# Side-chain substitutions in a minibinder against ribosomal protein L6

The target was the 50S ribosomal protein L6 of a Micrarchaeota archaeon, or possibly one domain of it. The site examined comprised a helical face and its neighbouring strands and loops.

Target sequence: MRDIRVVVDSSVRVEDNKVIIGDYELKFKGEGLRIWIENGELMVEAKNRAMINTVKRKVLNLLKGIKEPYRMELVARYLHFPIKLVYKDNVLEIQNFLGEKKPRYAKIPKGVKVEIKGQNIILSSPDKELLGQAYTNIKRAVFIREKDRRVFQDGIYKVIL

Starting minibinder: GGPFYYESNEDFARDRLDDKLSFYRNGFMSKEYVIEEIEIFREYLVEVGLEFLFDEYIAKVNQ

Folding the sequences together gives this model.
């Protein structure tokens, strides 16, 4: 059984098997897993090295991502029916999509920051997988199930990366 | 930029599947997640007669 030390700052806290960094948390599960902070270093004790390496990798990735958050910019496009975007309470509301009376909704995971700038949506997070989830939820919300050969242009798209 | 309309169902399907594959390869999706996303998209592929794309893109994920 081996310890792997990760240098951390005062923003990092540990509660049982959760590593908390600001508004973000990583929860780990494992037999014999013990995580604590000692002299500004994150300490991990586990039955196998794979568990230790998993904790180290995820913590280091989160620390890096908090300093340099991943970003994604999306744009709402339409032909005839102007799309209105409203974000509140972790839900993106997509109004007037294809002229529909009912809005379309996409749940945005906690840990993804959302800014609405007209027809543009700026997503950011220290966690790539949360961004992927947010994007996927948005794409599902505006998916058009239509057999018309003229597949509709209206939607929410990534701005060129 | 980029096209916001498609001339065929195949062009649309390939664009959507390429997008999922790109997200997987860039670390925005786990392997299990992208496979699930492609499996959900399979319903559309069957509807439009493009089910052969399912096997193609599953193979690309497993490369």
């Amino acid at each position: 059984m081996r310890d792997i030390r990760v240098v951390v700052d005062s923003s990092v806290r540990v509660e049982d098997n959760k590593v908390i960094i600001g508004d973000y948390e990583l929860k780990f599960k494992g037999e014999g897993l013990r995580i604590w902070i000692e002299n500004g270093e994150l300490m991990v004790e586990a039955k196998n090295r794979a568990m230790i390496n998993t904790v180290k990798r995820k913590v280091l990735n989160l620390l890096k991502g908090i300093k340099e958050p991943y970003r994604m910019e999306l744009v709402a496009r339409y032909l005839h029916f102007p799309i209105k975007l409203v974000y509140k309470d972790n839900v993106l509301e997509i109004q007037n999509f294809l002229g529909e009376k009912k809005p379309r909704y996409a749940k945005i995971p906690k840990g993804v920051k959302v800014e609405i700038k007209g027809q543009n949506i700026i997503l950011s997070s220290p966690d790539k997988e949360l961004l992927g989830q947010a994007y996927t939820n948005i794409k599902r919300a505006v998916f058009i199930r239509e057999k018309d050969r003229r597949v509709f242009q209206d939607g929410i798209y990534k701005v060129i990366l | 930029g980029g096209p916001f309309y498609y001339e065929s169902n195949e062009d649309f399907a390939r664009d959507r599947l390429d997008d999922k594959l790109s997200f997987y390869r860039n670390g925005f999706m786990s392997k299990e997640y992208v496979i699930e996303e492609i499996e959900i998209f399979r319903e559309y592929l069957v509807e439009v007669g493009l089910e052969f794309l399912f096997d193609e893109y599953i193979a690309k994920v497993n490369q």

All structures and outcomes were computed, with each effect resting on a rating of the predicted interface rather than on experiment. Each mutant was made from, and compared with, the baseline, the best design up to that point. The first baseline had no reliably modelled binding position. Residues numbered up to 63 below belong to the binder, and higher numbers to the target.

## 1. Mutant at positions 23 and 26

The first-helix mutant p.Phe23Thr/p.Asn26Glu was a far better predicted binder and became the baseline. A well-defined complex emerged, in which the target's Lys158 formed a hydrogen bond with Thr23 and a salt bridge with Glu26. Glu26 also made a backbone hydrogen bond with Lys128. A hydroxyl and a carboxylate plausibly suited the lysine's positive charge, although their contributions were not separated.

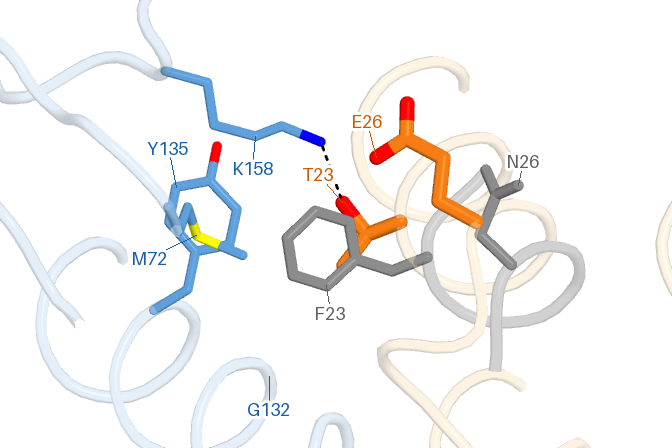
p.Phe23Thr/p.Asn26Glu near target Tyr135 and Lys158, with old side chains gray, new ones orange and target residues blue. Dashes in these pictures mark polar contacts in a single prediction; the description keeps to bonds found in a majority of the models.

## 2. Mutant at positions 23 and 26

p.Thr23Tyr/p.Glu26Gln greatly underperformed in silico and was discarded. The binder could no longer be placed with confidence. Both partners of target Lys158 had changed: tyrosine is much bulkier than threonine, and neutral glutamine cannot form a salt bridge.

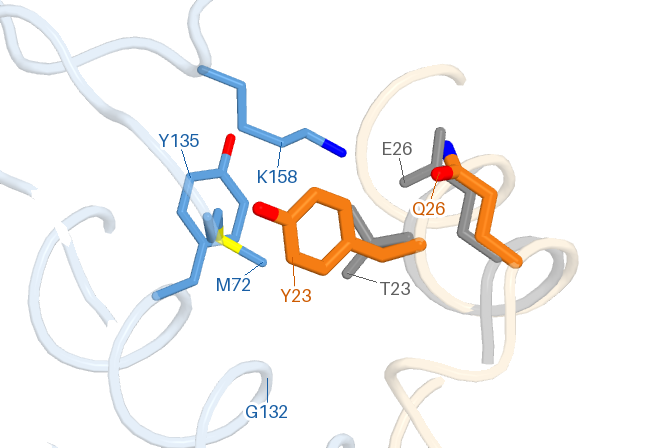
p.Thr23Tyr/p.Glu26Gln overlaid on the baseline pose near target Tyr135 and Lys158.

## 3. Mutant at position 28

The loop mutation p.Phe28Tyr was predicted to be helpful and was kept. Either ring rested against target Met72, Lys128 and Leu131, so local contacts did not explain the gain. Farther away, binder Phe4 gained packing against Gln153 and Asp154, and Tyr5 against Phe152.

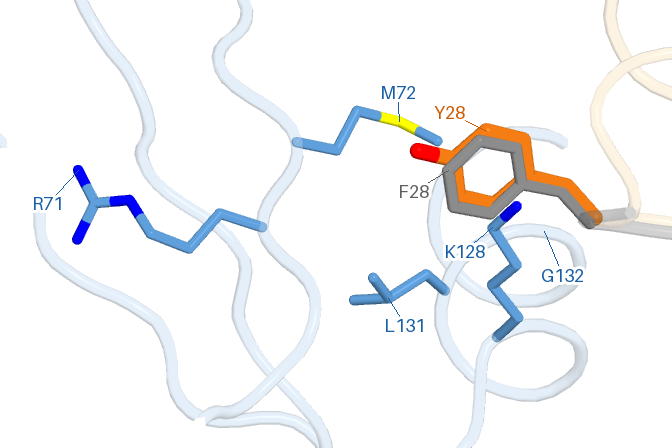
p.Phe28Tyr beside target Met72, Lys128 and Leu131.

## 4. Mutant at positions 4 and 8

For p.Phe4Tyr/p.Ser8Glu, in the N-terminal loop, the predicted effect was strongly negative. No dependable pose remained, and the baseline stood. Phe4 had nestled against target Arg77, Tyr78, Leu79, Gln153 and Asp154, whereas Ser8 only grazed Arg149. An added hydroxyl may have fitted poorly into the ring's close surroundings.

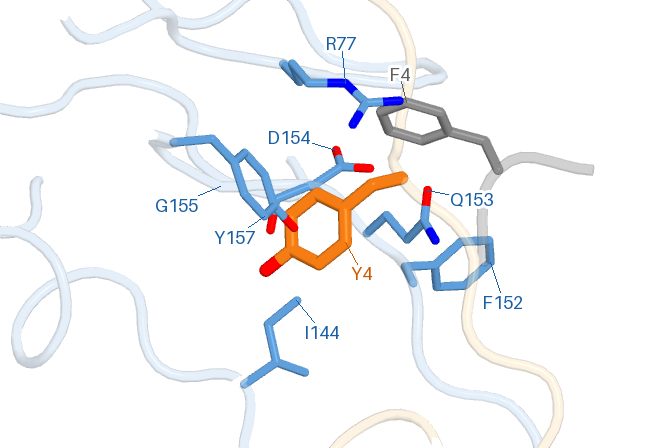
p.Phe4Tyr overlaid on the baseline pose near target Arg77, Gln153 and Asp154.

## 5. Mutant at positions 4 and 27

p.Phe4Tyr/p.Gly27Tyr was expected to be a much weaker binder and was rejected. Its placement was likewise uncertain. The recurrence cast suspicion on Tyr4, but replacing loop residue Gly27, which had brushed target Lys128 and Glu129, could also have strained the backbone.

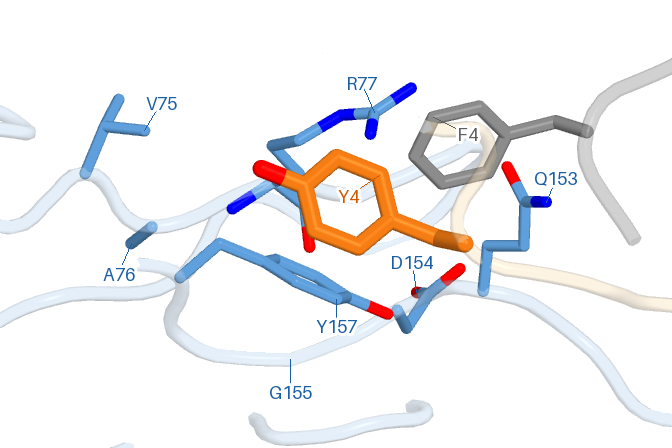
p.Phe4Tyr overlaid on the baseline pose near target Arg77, Gln153 and Tyr157.

## 6. Mutant at positions 33 and 54

p.Tyr33Phe/p.Phe54Tyr outperformed the baseline in silico and replaced it. Position 33, in the second helix, lay against target Thr136 with or without its hydroxyl. Position 54, in the third, made no lasting target contact in either form. The contacts left the improvement unexplained.

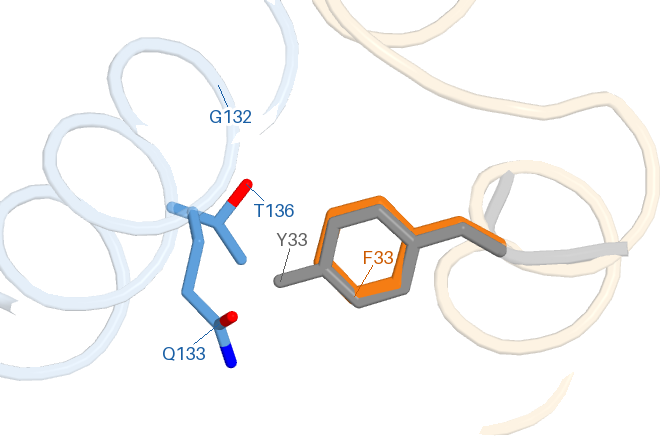
p.Tyr33Phe beside target Gly132, Gln133 and Thr136.

## 7. Mutant at position 23

On its own, p.Thr23Leu was predicted to be harmful and was not retained. Leucine preserved packing against target Tyr135 but could not hydrogen-bond to Lys158, suggesting that the threonine hydroxyl mattered. Binder Phe12 gained contact with Arg149, while Phe4 lost its contacts with Tyr78 and Gln153, including a backbone hydrogen bond.

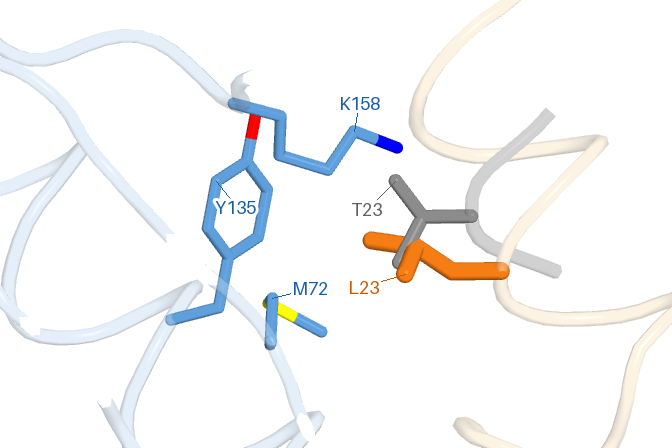
p.Thr23Leu near target Met72, Tyr135 and Lys158.

## 8. Mutant at positions 5 and 23

p.Tyr5Phe/p.Thr23Leu was a poorer predicted binder, leaving the baseline unchanged. Tyr5 had hydrogen-bonded to target Arg150 and leaned on Arg150 and Phe152; phenylalanine touched Val151 instead. Because Leu23 again removed the bond to Lys158 and was unfavorable alone, any cost of Phe5 was unclear.

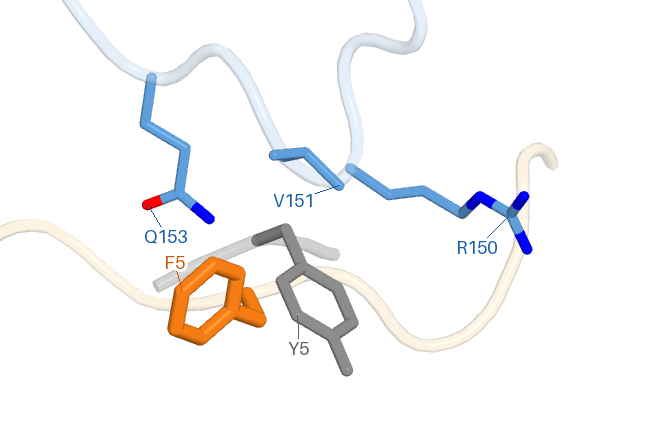
p.Tyr5Phe near target Arg150, Val151 and Gln153, with the old binder overlaid on the new pose.

## 9. Mutant at positions 18 and 26

The predicted effect of p.Asp18Glu/p.Glu26Asn, both in the first helix, was sharply negative, and the pair was dropped. No trustworthy complex was obtained. Asp18 had no persistent target partner, so the likelier cause was the shorter, uncharged Asn26, which could not form the salt bridge to Lys158.

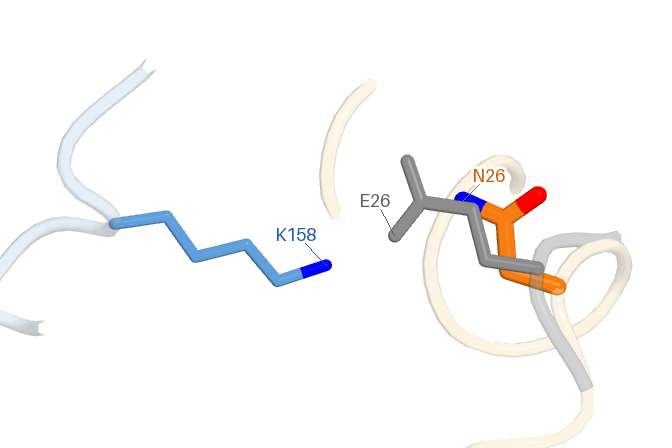
p.Glu26Asn near target Lys158.

## 10. Mutant at positions 23 and 28

p.Thr23Leu/p.Tyr28Phe underperformed in silico and was set aside. Phe28 kept the packing against target Met72, Lys128 and Leu131, while Leu23 forfeited the Lys158 hydrogen bond. Binder Phe4 and Tyr5 also lost some contacts. Leu23 alone might have accounted for the decline.

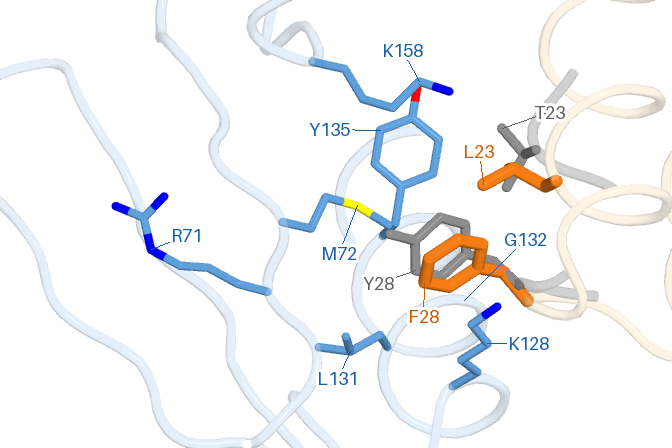
p.Thr23Leu/p.Tyr28Phe near target Met72, Lys128, Leu131, Tyr135 and Lys158.

## 11. Mutant at positions 6 and 23

p.Tyr6Lys/p.Thr23Ile was a far poorer predicted binder and was not adopted. Tyr6 had paired backbones with target Val151 and packed against Val151 and Gln153; lysine merely skimmed Arg150, perhaps repelled by this basic loop. Ile23 touched Tyr135 and Lys158 without hydrogen bonding, and Phe4 lost several contacts.

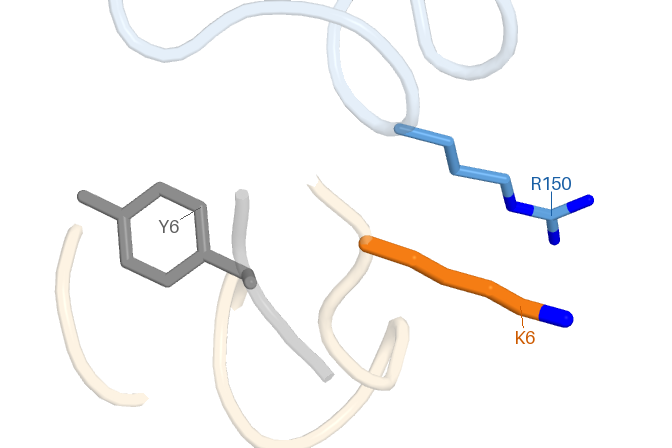
p.Tyr6Lys near target Arg150, with the old binder overlaid on the new pose.

## 12. Mutant at positions 19 and 47

p.Asp19Gly/p.Glu47Tyr was predicted to be very harmful, so the baseline was retained. The model found no convincing arrangement. In the first helix, Asp19 had hydrogen-bonded to target Tyr135 and formed a salt bridge with Lys158; in the second, Glu47 had paired with Arg145 and Lys147. Removing these acids probably cost charge complementarity, and glycine may also have destabilized the helix.

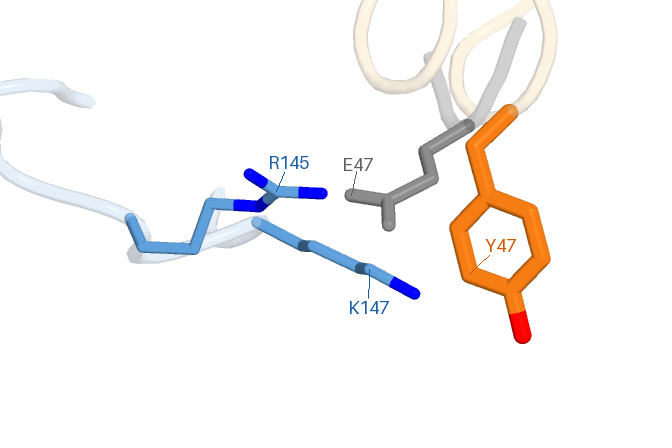
p.Glu47Tyr overlaid on the baseline pose near target Arg145 and Lys147.

## 13. Mutant at positions 5 and 23

With p.Tyr5His/p.Thr23Gln, the design was expected to be a far weaker binder and was abandoned. Its position on the target became uncertain. Both replacements can hydrogen-bond, but their different shapes may have prevented them from reproducing the bonds to target Arg150 and Lys158.

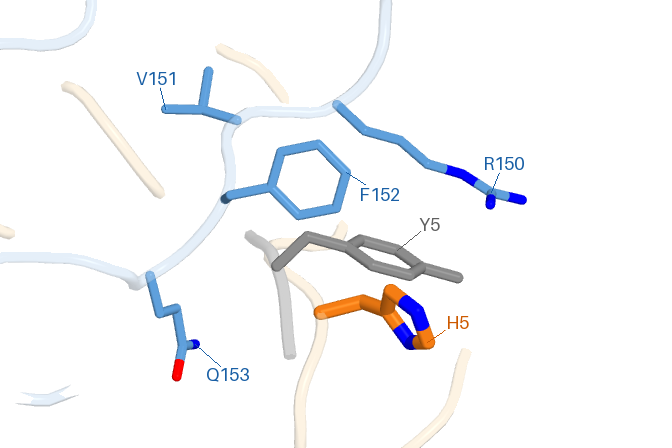
p.Tyr5His overlaid on the baseline pose near target Arg150, Val151 and Phe152.

## 14. Mutant at positions 4 and 5

The predicted effect of p.Phe4Leu/p.Tyr5Phe was negative, and neither mutation was kept. Leu4 packed only against target Arg77, suggesting that it filled the space less well than the ring. Phe5 exchanged Arg150 and Phe152 for Val151. Backbone hydrogen bonds from both residues to Gln153 apparently did not compensate.

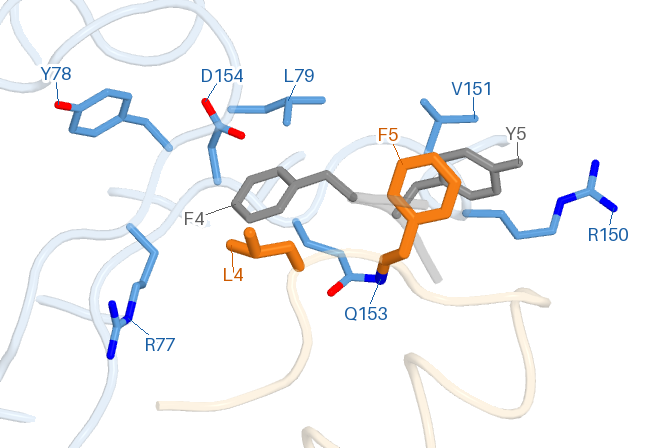
p.Phe4Leu/p.Tyr5Phe near target Arg77, Tyr78, Leu79, Arg150 and Gln153.

## 15. Mutant at positions 26 and 30

p.Glu26Trp/p.Ser30Lys underperformed heavily in silico and was discarded. No secure pose was found. Loop residue Ser30 had scarcely reached target Glu129, so the more probable culprit was the bulky, uncharged tryptophan replacing the acid beside Lys158.

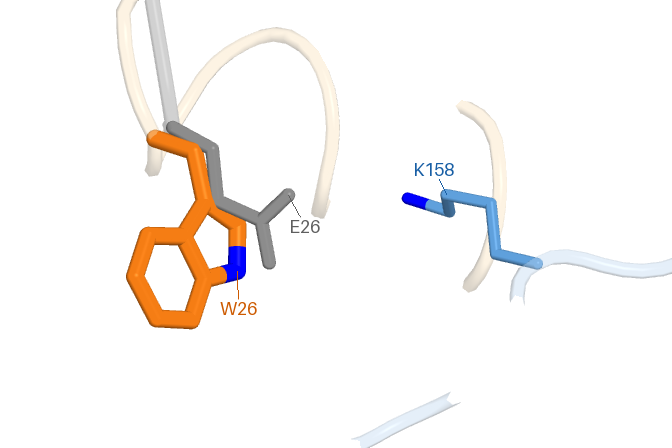
p.Glu26Trp overlaid on the baseline pose near target Lys158.

## 16. Mutant at positions 5 and 20

p.Tyr5Arg/p.Lys20Met was expected to be a stronger binder and became the baseline. Arg5 formed a salt bridge with target Glu146, hydrogen-bonded to the Arg150 backbone and lay along Arg150, Val151 and Phe152, despite the nearby positive charge of Arg149. Binder Tyr6 gained contacts with Phe152 and Tyr157, and Glu7 a salt bridge with Arg150, though Glu47 stopped packing against Lys147. First-helix position 20 had no consistent target contact before or after, making Arg5 the plausible, but unproven, source of the gain.

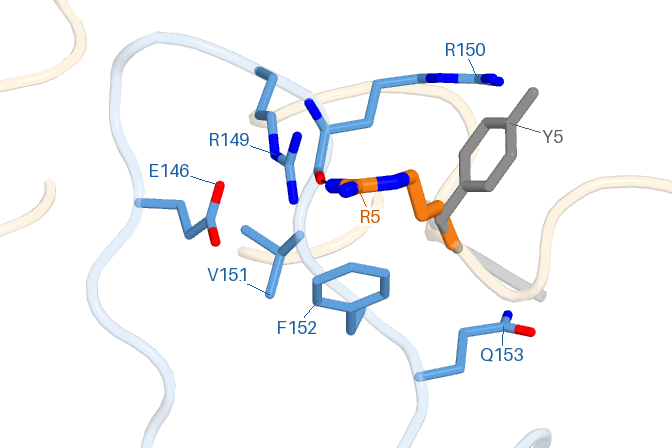
p.Tyr5Arg near target Glu146, Arg149, Arg150 and Phe152.

## 17. Mutant at positions 26 and 33

p.Glu26Lys/p.Phe33Tyr was predicted to be severely harmful and was rejected. The complex was no longer reliably defined. In this baseline, Glu26 retained only its backbone bond with target Lys128, and Phe33 packed against Gln133 and Thr136. Since earlier complexes had accommodated Tyr33, repulsion between Lys26 and the target's lysines seemed the likelier explanation.

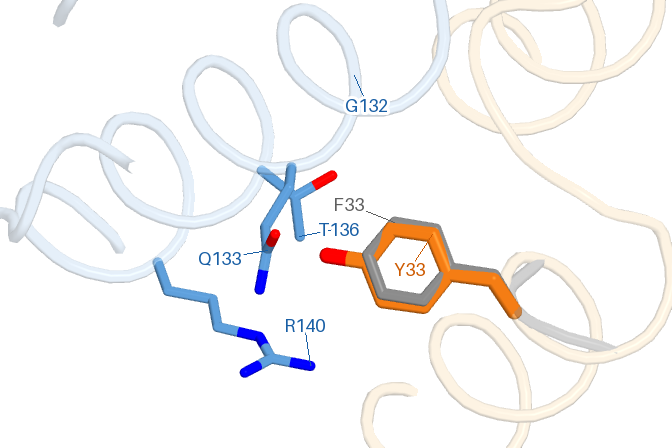
p.Phe33Tyr overlaid on the baseline pose near target Gln133, Thr136 and Arg140.

## What the predictions favored

The best design was mutant 16, a far better predicted binder than the start, with a confidently modelled interface. It carried p.Tyr5Arg/p.Lys20Met/p.Phe23Thr/p.Asn26Glu/p.Phe28Tyr/p.Tyr33Phe/p.Phe54Tyr.

Final sequence: GGPFRYESNEDFARDRLDDMLSTYREGYMSKEFVIEEIEIFREYLVEVGLEFLYDEYIAKVNQ

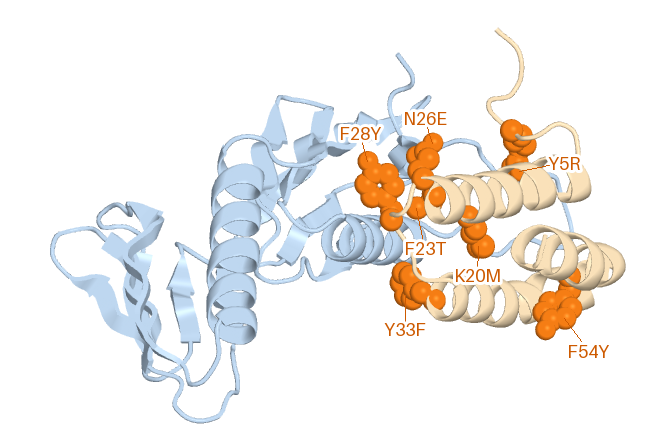
The final complex, with the target pale blue, the binder pale orange and side chains differing from the start as orange spheres.

The predictions favored acidic and hydrogen-bonding groups facing the target's basic residues. Binder Asp19 and Thr23 engaged Lys158, with Glu26 nearby, while Glu7 paired with Arg150, Glu37 with Arg140, and Glu43 and Glu47 with Arg145. A long positive side chain suited position 5, where it could reach Glu146.

Aromatic rings supplied much of the packing: binder Phe4 against target Arg77 to Leu79, Tyr6 along Val151 to Gln153, Tyr28 against Met72 and Leu131, and Phe33 against Thr136. Binder Phe12, Phe41 and Tyr44 gathered around target Phe143, although they were never varied.

The models disfavored mutants that replaced Phe4, Tyr6, Thr23 or Glu26, or removed the acids at 19 and 47. Most of that evidence came from paired mutations; the most direct warning was against exchanging the small hydroxyl side chain at position 23 for leucine.